User: I'd like to understand what makes a nanobody suit one particular target, starting from a given design. The chains are numbered sequentially from their first residue.
Starting nanobody: QVQLQESGGGLVQPGGSLRLSCAASGSTSGILLMGWYRQVPGKERELVATITIGGSTRFADSARGRFTISRGNAKNTVYLQMNNLKPEDTAVYYCWSLYDFFDNVNTWGQGTQVTVSS
Target, a GAF domain-containing protein from Desulfuromonadales (possibly one domain of it): MKISDFCSRLEDRLATRAAGEGRIELVVQAVHKAFNVRPDEVALFTLDGATSVLCFLWPLKLRSSGFVPLSSSDSLAARTARDNRPYLNNRFASAQHASIFESIRLSNNQIGKPEPIQKIISAPLSIKGDVKGVIQVCRKGSDPAKAGPNFSPEELDALAEIARSIARYL

Folding the sequences together gives this model.
Amino acid sequence: MKISDFCSRLEDRLATRAAGEGRIELVVQAVHKAFNVRPDEVALFTLDGATSVLCFLWPLKLRSSGFVPLSSSDSLAARTARDNRPYLNNRFASAQHASIFESIRLSNNQIGKPEPIQKIISAPLSIKGDVKGVIQVCRKGSDPAKAGPNFSPEELDALAEIARSIARYL
Amino acid sequence: QVQLQESGGGLVQPGGSLRLSCAASGSTSGILLMGWYRQVPGKERELVATITIGGSTRFADSARGRFTISRGNAKNTVYLQMNNLKPEDTAVYYCWSLYDFFDNVNTWGQGTQVTVSS
């Protein structure tokens, strides 16, 4: 179970697909299983260099409305992009943040309010030092215990390696 | 293409410990996650613990706090450390692997018996 082998295999699958929705779906499927999270606990952003805004690629429901200015002081996604470094926060709901990602549910069978993000790892999608986007993996729950286990530094490192491997395909 | 070999099962007294090992061989580069299920005769296999390629772990409620799951140095071996064993933990323990997340290919080991008895 070497992360480098997983990344090589994921790149091979991405390379055989046309750019667009198929690649996004492939990344989401690989990542949500690699971290044992739901698909609605994965977020993908692309950075629009002209406007300095992060735009959602996934979840799909946020594409038309989920814009995060790179200057935002309350967004972990914006901070990740500005600093070009990965971040881990296992107490995310107790911190001040702005994330529309919390409001997304993928199943119509989920009754009630969306659950807050309790735990999150965030990594830049960089090509040769240039940030092109951000990937986030989170655990949502009404409280920290119901969101499942903390993310570890090993999990953050794995996400960062995946992010470096997939950046040029998105 | 992945083969799984379990070891470390046996007889132990209540409150005791056992460490199960699962070695994966063959085309292991596509392994997405590994873990353990257990089966009591006449019942369905149930999840005990898993560890993913990303390092994420999951435990059944009955195992949480008593069991830990880890990967070996080469990452082709997975260990289940079982502490404070109870008679209810008596089962055949199967190593399990998900290979190729798009084709959902599952591989099972042959199983190892764990018996917790005075």
How does the starting design sit?

Reply: It covers the target's N-terminal segment and the helices beside it. In CDR2, Ile53 nestles among the target's Met1, Lys2, Ile3, Phe6 and Ala34. Thr52 hydrogen-bonds to the backbone of Ala34, Gly54 pairs with Ala34 backbone to backbone, and Ser56 reaches the Phe35 backbone, Arg139 and Glu155. In CDR3, Asp100 forms salt bridges with Arg9 and Arg13, Phe101 sits against Phe6, Leu10 and Ala30, and Phe102 lies on Arg13, Leu26 and Gln29. In CDR1, Leu32 meets Phe6 and Lys33. From the framework, Arg71 forms a salt bridge with Glu154. All of this is modelled, not measured: each effect comes from comparing how a structure prediction model scores the interfaces.

User: Take L32I with T52R. What do those two residues do beforehand, and how does the variant fare?

Reply: Leu32 rests on the target's Phe6 and Lys33, while Thr52 contacts Ala34 and hydrogen-bonds to its backbone. The modelled interface deteriorates sharply, so the starting design remains the working design. The model finds no reliable placement, which leaves no new contacts to read. One plausible factor is Arg52, which puts a long, charged side chain where a small one fits, but the pair is not separated.

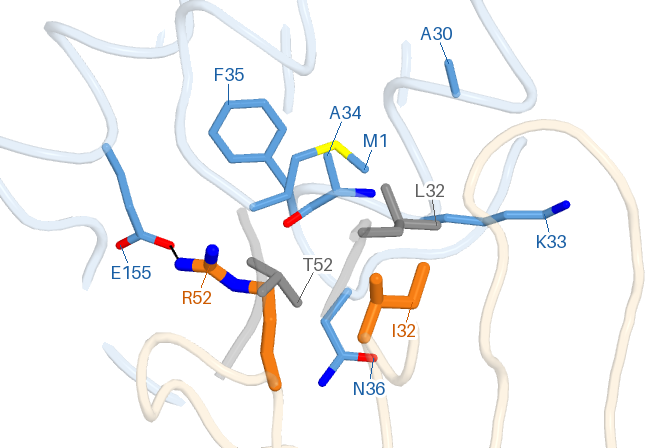
L32I and T52R near the target's Lys33, Ala34 and Phe35, with the old side chains in gray, the new ones in orange and the target's residues in blue. Here and below, any dashes link polar atoms that lie close in one sampled model; only those that persist from model to model count as bonds in the text.

User: What about G54D and S56N, side by side in CDR2?

Reply: Gly54 offers only its backbone to Ala34, whereas Ser56 touches Phe35 and hydrogen-bonds to its backbone, to Arg139 and to Glu155. Together the substitutions are predicted to be strongly deleterious, and the working design stands. Again the pose is too uncertain to interpret. Asp54 may suffer from bringing negative charge towards a region that holds Glu154 and Glu155, though Asn56 could share the blame.

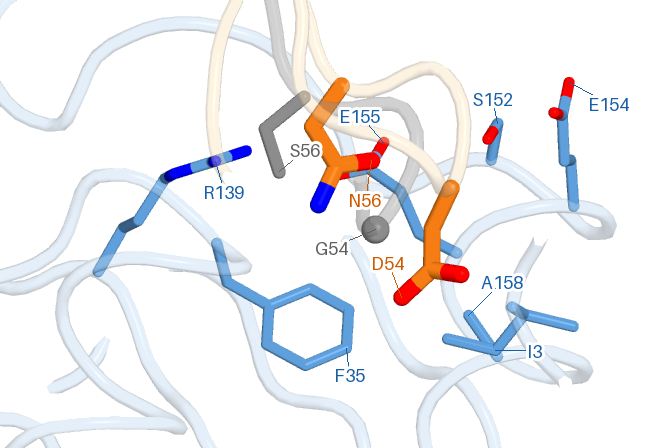
G54D and S56N, with the variant laid onto the earlier design's pose, near the target's Phe35, Arg139, Glu154 and Glu155.

User: And T57F, a single substitution at the edge of CDR2?

Reply: Thr57 does little at the interface, only grazing the target's Pro149. Even so, the variant is predicted to weaken binding greatly, and the working design is unchanged. The model no longer commits to a binding arrangement. Phenylalanine is much larger and greasier than threonine, but the contacts don't explain why so peripheral a position matters this much.

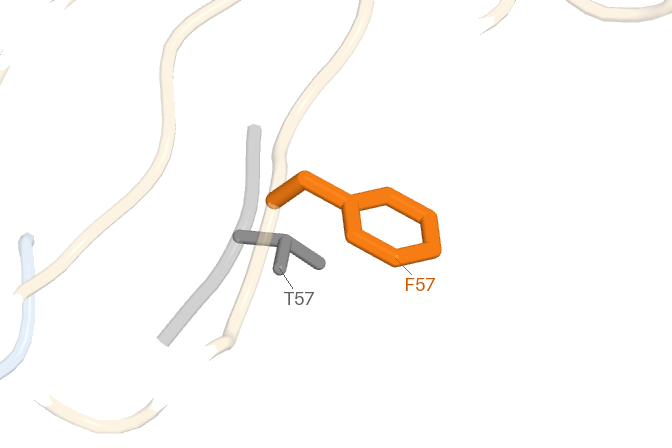
T57F in close-up, with no target residue close enough to be drawn.

User: Suppose G54H is combined with T57I.

Reply: The starting residues are the same Gly54, backbone-paired with Ala34, and the same lightly placed Thr57. This combination is predicted to be severely damaging, so it is not kept. No trustworthy contacts emerge for His54 or Ile57. The imidazole ring may be too bulky beside Ala34, but the variant cannot say which substitution does the harm.

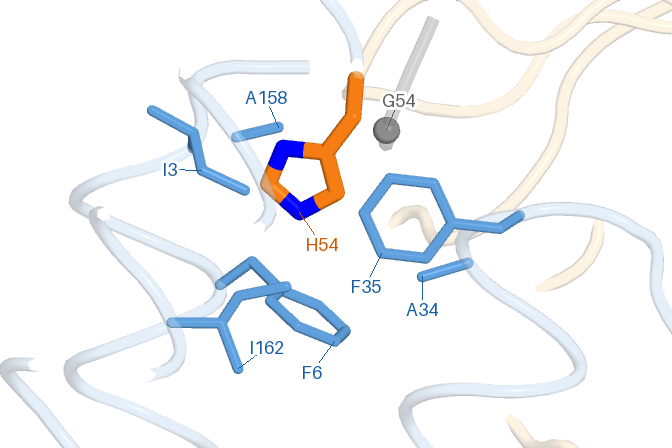
G54H, with the variant laid onto the earlier design's pose, near the target's Ile3, Phe6, Ala34 and Phe35.

User: Next, I53V and F102I, which trim one side chain in CDR2 and another in CDR3.

Reply: Ile53 has the richest set of hydrophobic neighbours, Met1, Ile3, Phe6 and Ala34 among them, along with Lys2. Phe102 covers Arg13, Leu26 and Gln29. On this background the pair is predicted to impair binding heavily, and the working design remains the starting one. The complex is not placed with confidence. Both replacements are smaller, so lost hydrophobic contact is a possible cause, but no more than that.

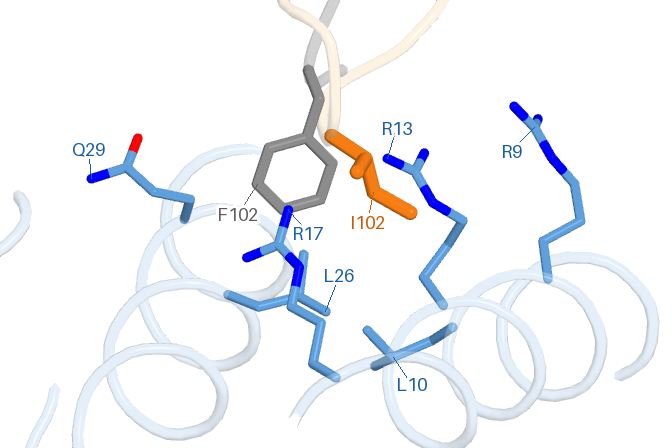
F102I near the target's Arg13, Leu26 and Gln29.

User: T52V keeps a similar shape but swaps a hydroxyl for a methyl. Does it hold up?

Reply: The hydroxyl matters to the starting pose, because Thr52 uses its side chain to hydrogen-bond to the Ala34 backbone while also touching Ala34. The modelled interface deteriorates by a wide margin, and the substitution is dropped. No firm pose is left to examine. Valine cannot make that hydrogen bond, which is the likeliest reason.

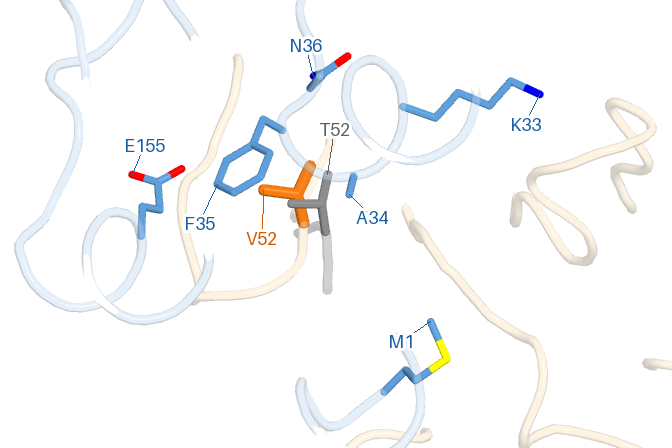
T52V near the target's Lys33, Ala34 and Phe35.

User: Now G54A together with R58N?

Reply: Gly54 has its backbone pairing with Ala34, and Arg58 only brushes Asn36. The pair is predicted to strengthen binding by a large margin, so both substitutions are carried forward, and the working design now has Ala54 and Asn58. Ala54 lies against Ala34 and Phe35, although the backbone hydrogen bond is no longer listed; Asn58 still only brushes Asn36. A small methyl group probably suits this nonpolar patch, but R58N is never tested apart from it.

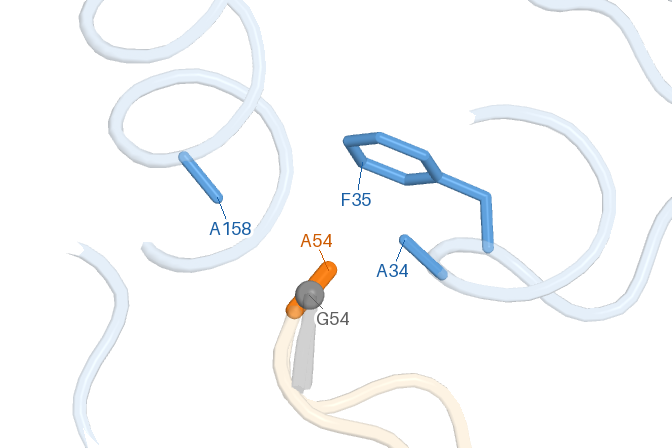
G54A near the target's Ala34, Phe35 and Ala158.

User: On that new working design, what do G30S and F102L do?

Reply: Gly30 is scarcely in contact with Arg9, and Phe102 now sits on Arg13 and Leu26. The variant is predicted to be neutral, and the working design is kept as it is. Ser30 gains contact with Arg9, including a hydrogen bond from its own backbone. Leu102 keeps Leu26 and gains Gln29 but loses Arg13, while Phe101 picks up Leu26. These gains and losses may simply offset one another.

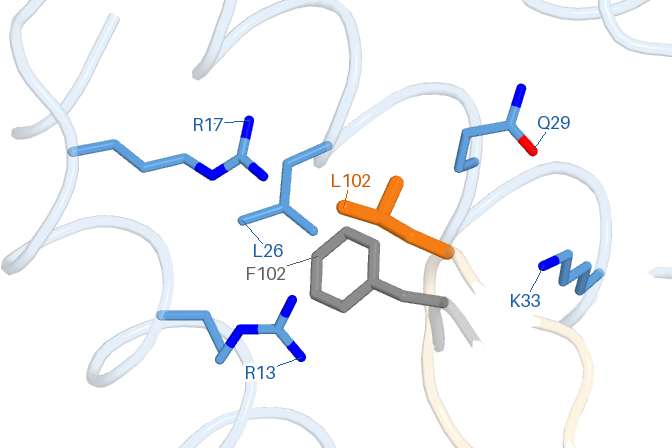
F102L near the target's Arg13, Leu26 and Gln29.

User: What if Ser56 becomes methionine, S56M?

Reply: Ser56 is still the polar hub of CDR2, hydrogen-bonding to the Phe35 backbone, Arg139 and Glu155. This substitution is predicted to be highly damaging, and it is left out. No settled pose remains. Methionine is long and nonpolar, so it cannot replace those hydrogen bonds.

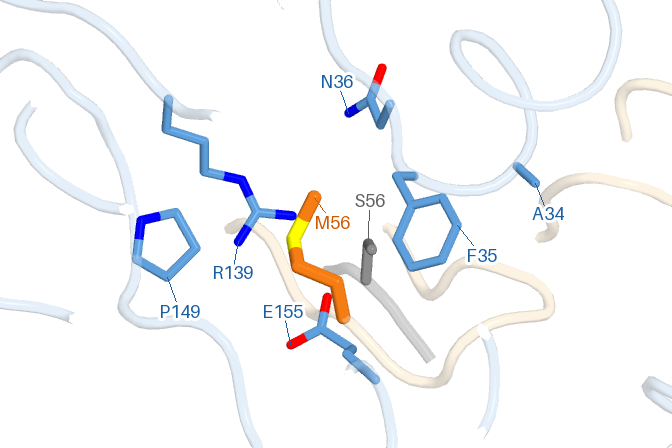
S56M near the target's Phe35, Arg139 and Glu155.

User: Would S56R, long but charged, behave differently?

Reply: It gives up the same serine contacts, and it too is predicted to weaken binding severely, so Ser56 stays. This time the new contacts are visible. Arg56 spreads over Phe35, Arg139, Pro149, Phe151 and Glu155, with a salt bridge to Glu155 and a hydrogen bond to the Pro149 backbone. Elsewhere, Ala54 regains backbone pairing with Ala34, Phe101 gains Leu26 and Phe102 gains Arg17. More contacts do not mean a better prediction here; the positive charge close to Arg139 is a likely cost.

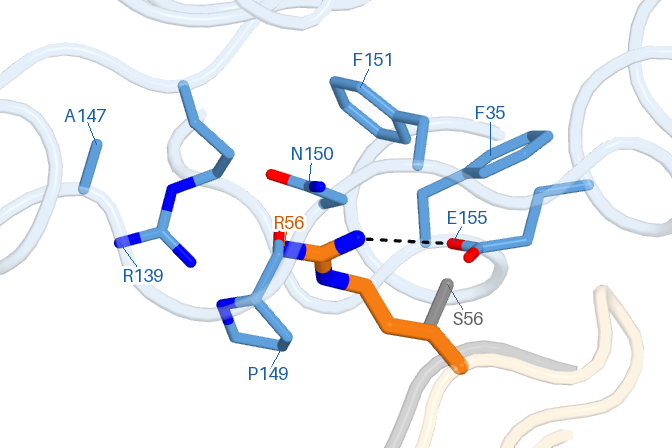
S56R near the target's Arg139, Pro149, Phe151 and Glu155.

User: Consider T52S with G55L.

Reply: Thr52 both touches Ala34 and hydrogen-bonds to its backbone, while Gly55 lies just within reach of Glu154 and Glu155. The variant is predicted to be strongly deleterious and goes no further. Ser52 keeps the hydrogen bond but loses the packing, and Leu55 lands on Glu154. Arg71 gives up its salt bridge with Glu154 for a hydrogen bond to the Met1 backbone, and Phe102 leaves Arg13, even as Ala54 pairs with the Ala34 backbone and Phe101 reaches Leu26. A greasy leucine is a poor match for an acidic residue, but the two substitutions aren't separated.

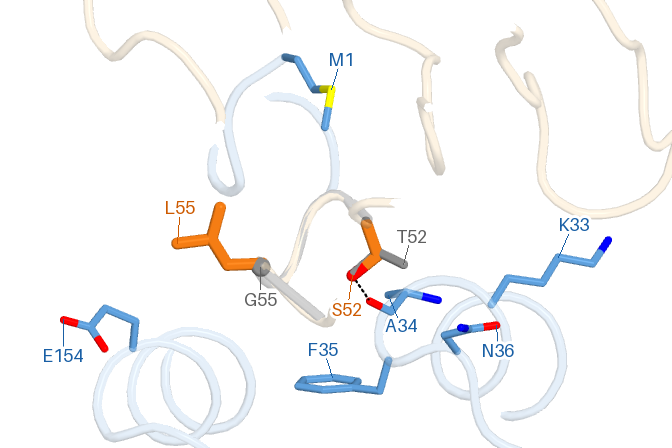
T52S and G55L near the target's Lys33, Ala34 and Glu154.

User: And T52N alone?

Reply: The same threonine contacts with Ala34 are at stake. The substitution is predicted to impair binding, plainly though less drastically than many others, and the working design keeps Thr52. Asn52 hydrogen-bonds to the Lys33 backbone instead and no longer rests on Ala34, although Ala54 does pair with the Ala34 backbone. Asparagine's larger polar group probably makes a poorer fit than threonine's hydroxyl and methyl.

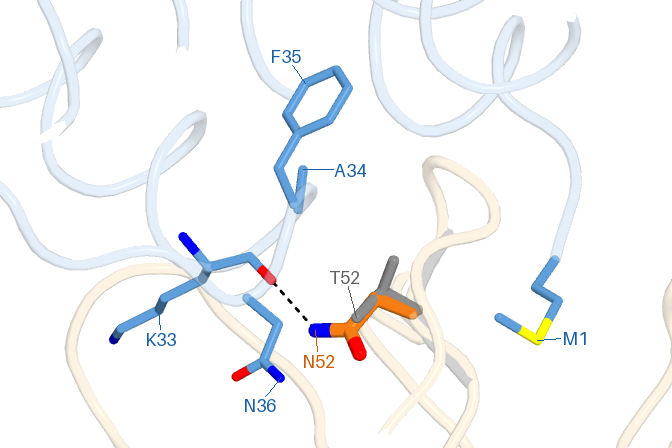
T52N near the target's Met1, Lys33 and Ala34.

User: How does an aromatic ring do at position 56, with S56F?

Reply: It would have to stand in for serine's contacts with Phe35, Arg139 and Glu155. The modelled interface deteriorates drastically, and Ser56 is retained. The model cannot place the complex dependably. Phenylalanine might seem a natural partner for Phe35, but it has no hydrogen bond to offer the charged pair, which probably counts for more.

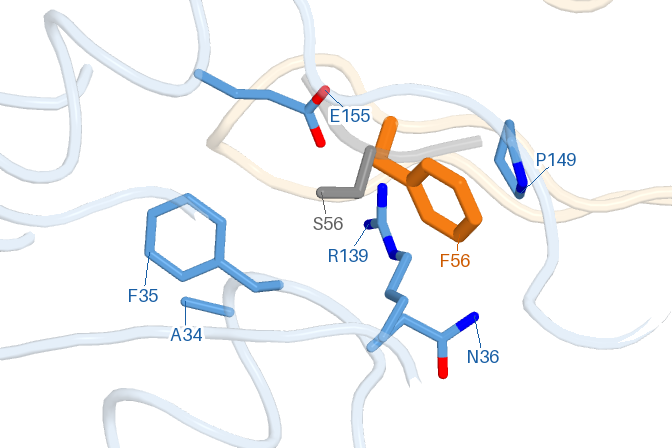
S56F near the target's Phe35, Arg139 and Glu155.

User: Now I53Y and G55K, a ring and a positive charge.

Reply: Ile53 fills the hydrophobic pocket around Met1, Ile3, Phe6 and Ala34, and Gly55 comes near Glu154 and Glu155. The pair is predicted to be extremely damaging, so neither is kept. With no dependable pose, the hoped-for attraction between Lys55 and the glutamates can't be confirmed. Tyrosine's bulk and hydroxyl may be unwelcome in the pocket, but G55K isn't ruled out as a cause.

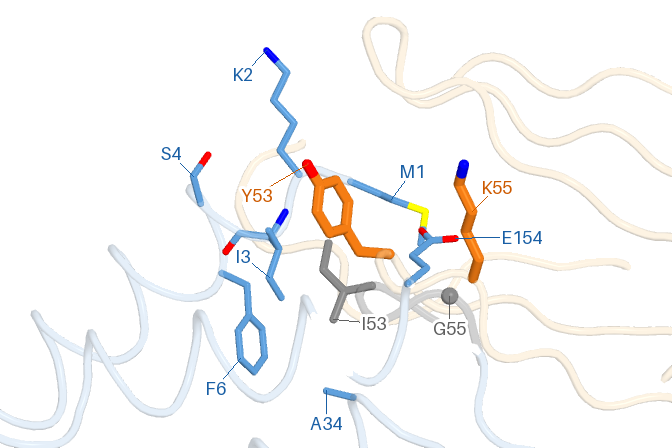
I53Y and G55K, with the variant laid onto the earlier design's pose, near the target's Met1, Ile3, Phe6 and Glu154.

User: I51V plus S56K?

Reply: Ile51 makes only marginal contact with Met1, whereas Ser56 has its full set of hydrogen bonds. Together the substitutions are predicted to weaken binding markedly, and both are set aside. The pose can't be trusted. Lys56 would bring positive charge towards Arg139, a likely problem, though I51V travels with it.

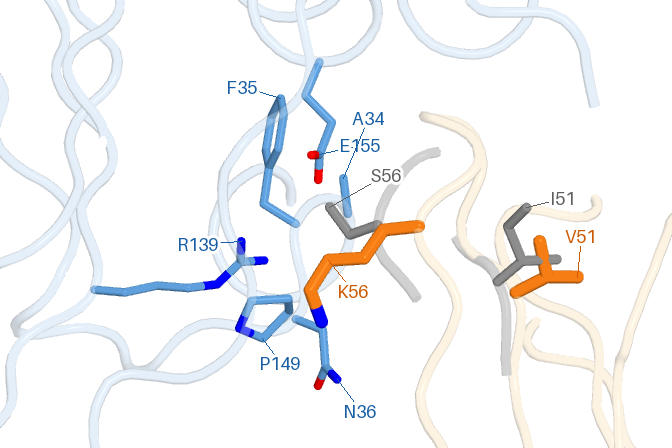
S56K and I51V near the target's Phe35, Arg139 and Glu155.

User: What of L33V with S56T?

Reply: Leu33 lies at the margin, near Met1 and Lys33, and Ser56 is the residue just discussed. The variant is predicted to be tolerated, with practically no change, so the working design is not updated. Val33 stays marginal. Thr56 keeps Phe35, Arg139 and Glu155 but loses the hydrogen bond to the Phe35 backbone, while Phe101 gains Leu26 and Phe102 gains Arg17. Threonine's retained hydroxyl is the probable reason it is accepted.

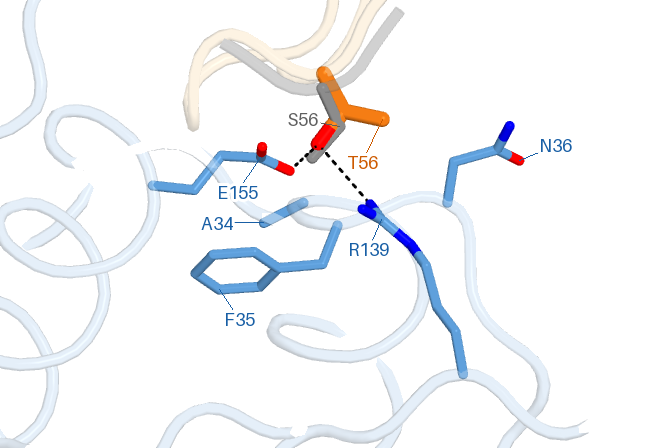
S56T near the target's Phe35, Arg139 and Glu155.

User: Let's put I53V and F102I on the present working design, with its Ala54 and Asn58.

Reply: Ile53 has the same five neighbours as at the start, and Phe102 sits on Arg13 and Leu26. Here the pair is predicted to be advantageous, a plain improvement, and both substitutions join the working design. Val53 and Ile102 keep every listed contact of the residues they replace, and Phe101 adds Leu26. Smaller hydrophobic side chains evidently suffice in this model. The same pair looks very harmful on the starting design, so its effect depends on the background, and the contacts don't explain why.

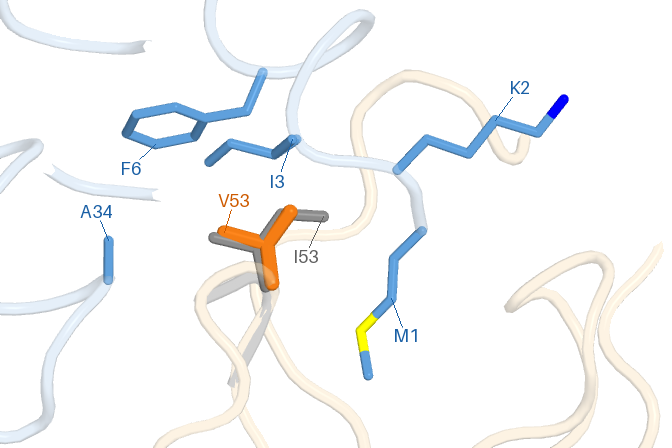
I53V near the target's Met1, Ile3, Phe6 and Ala34.

User: And L32Y on top of that?

Reply: Leu32 rests on Phe6 and Lys33. The substitution is predicted to improve binding plainly, and Tyr32 is carried forward. It touches the same two residues, and Phe101 gains Gln29. Yet Asp100 loses its salt bridge with Arg9, Phe101 loses Leu10, and Asn104 loses its hydrogen bond to Lys33. The contact list alone therefore doesn't account for the gain; an aromatic ring beside Phe6 may help.

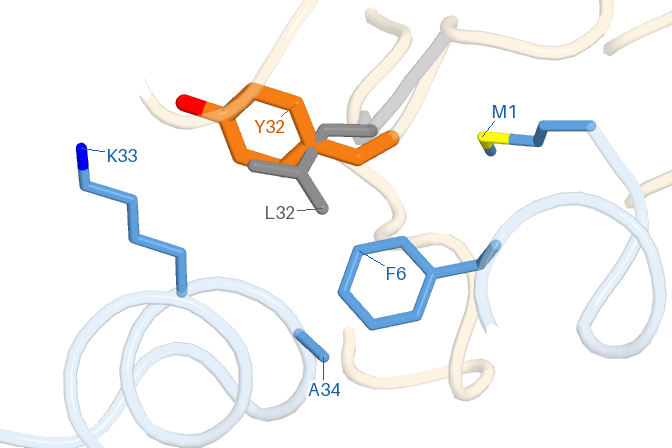
L32Y near the target's Phe6, Lys33 and Ala34.

User: Where does that leave the design?

Reply: This is the best design overall, with L32Y, I53V, G54A, R58N and F102I. It is predicted to be far better than the start, and its modelled pose is confident.
Final nanobody: QVQLQESGGGLVQPGGSLRLSCAASGSTSGIYLMGWYRQVPGKERELVATITVAGSTNFADSARGRFTISRGNAKNTVYLQMNNLKPEDTAVYYCWSLYDFIDNVNTWGQGTQVTVSS

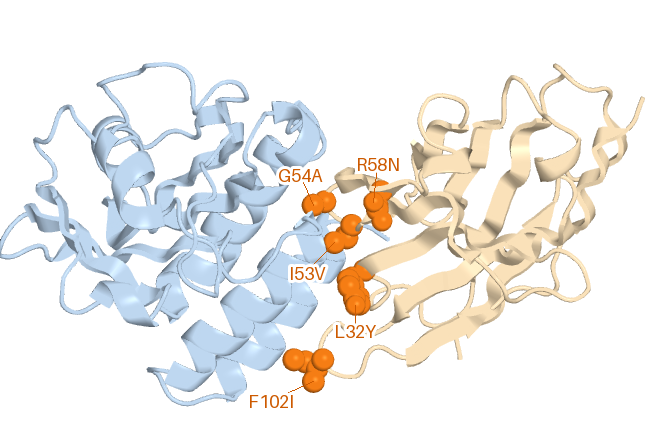
The whole final complex, with the target in pale blue, the binder in pale orange and the side chains that differ from the start as orange spheres.

User: So what does this target want from a binder?

Reply: The predictions favor a compact, mostly hydrophobic CDR2 with precise polar contacts. Position 53 wants a modest aliphatic side chain among Met1, Ile3, Phe6 and Ala34; valine serves in the final background, while tyrosine fares badly alongside G55K. Position 54 appears to want alanine, though its gain comes with R58N; aspartate and histidine do poorly, each in a pair.

Position 52 favors threonine, which offers a hydroxyl and a methyl to Ala34. Valine and asparagine each do worse alone, and arginine and serine do worse in pairs. Position 56 wants a small hydroxyl side chain for Arg139 and Glu155: serine is kept and threonine is tolerated, while methionine, phenylalanine and arginine are each strongly disfavored. Lysine and asparagine also fare badly, but in pairs.

In CDR3, Phe101 stays in the hydrophobic groove by Phe6, Leu26 and Ala30, and Asp100 keeps its salt bridge with Arg13. Position 102 accepts aliphatic side chains on the improved background. Tyrosine is favored at position 32, beside Phe6 and Lys33. Arg71 supports the edge through Glu154.

The predictions advise against bulk at positions 54 and 57, and against positive charge near Arg139. They also caution against counting contacts: S56R gains several and still looks much worse. Whether any of these designs really binds is unknown.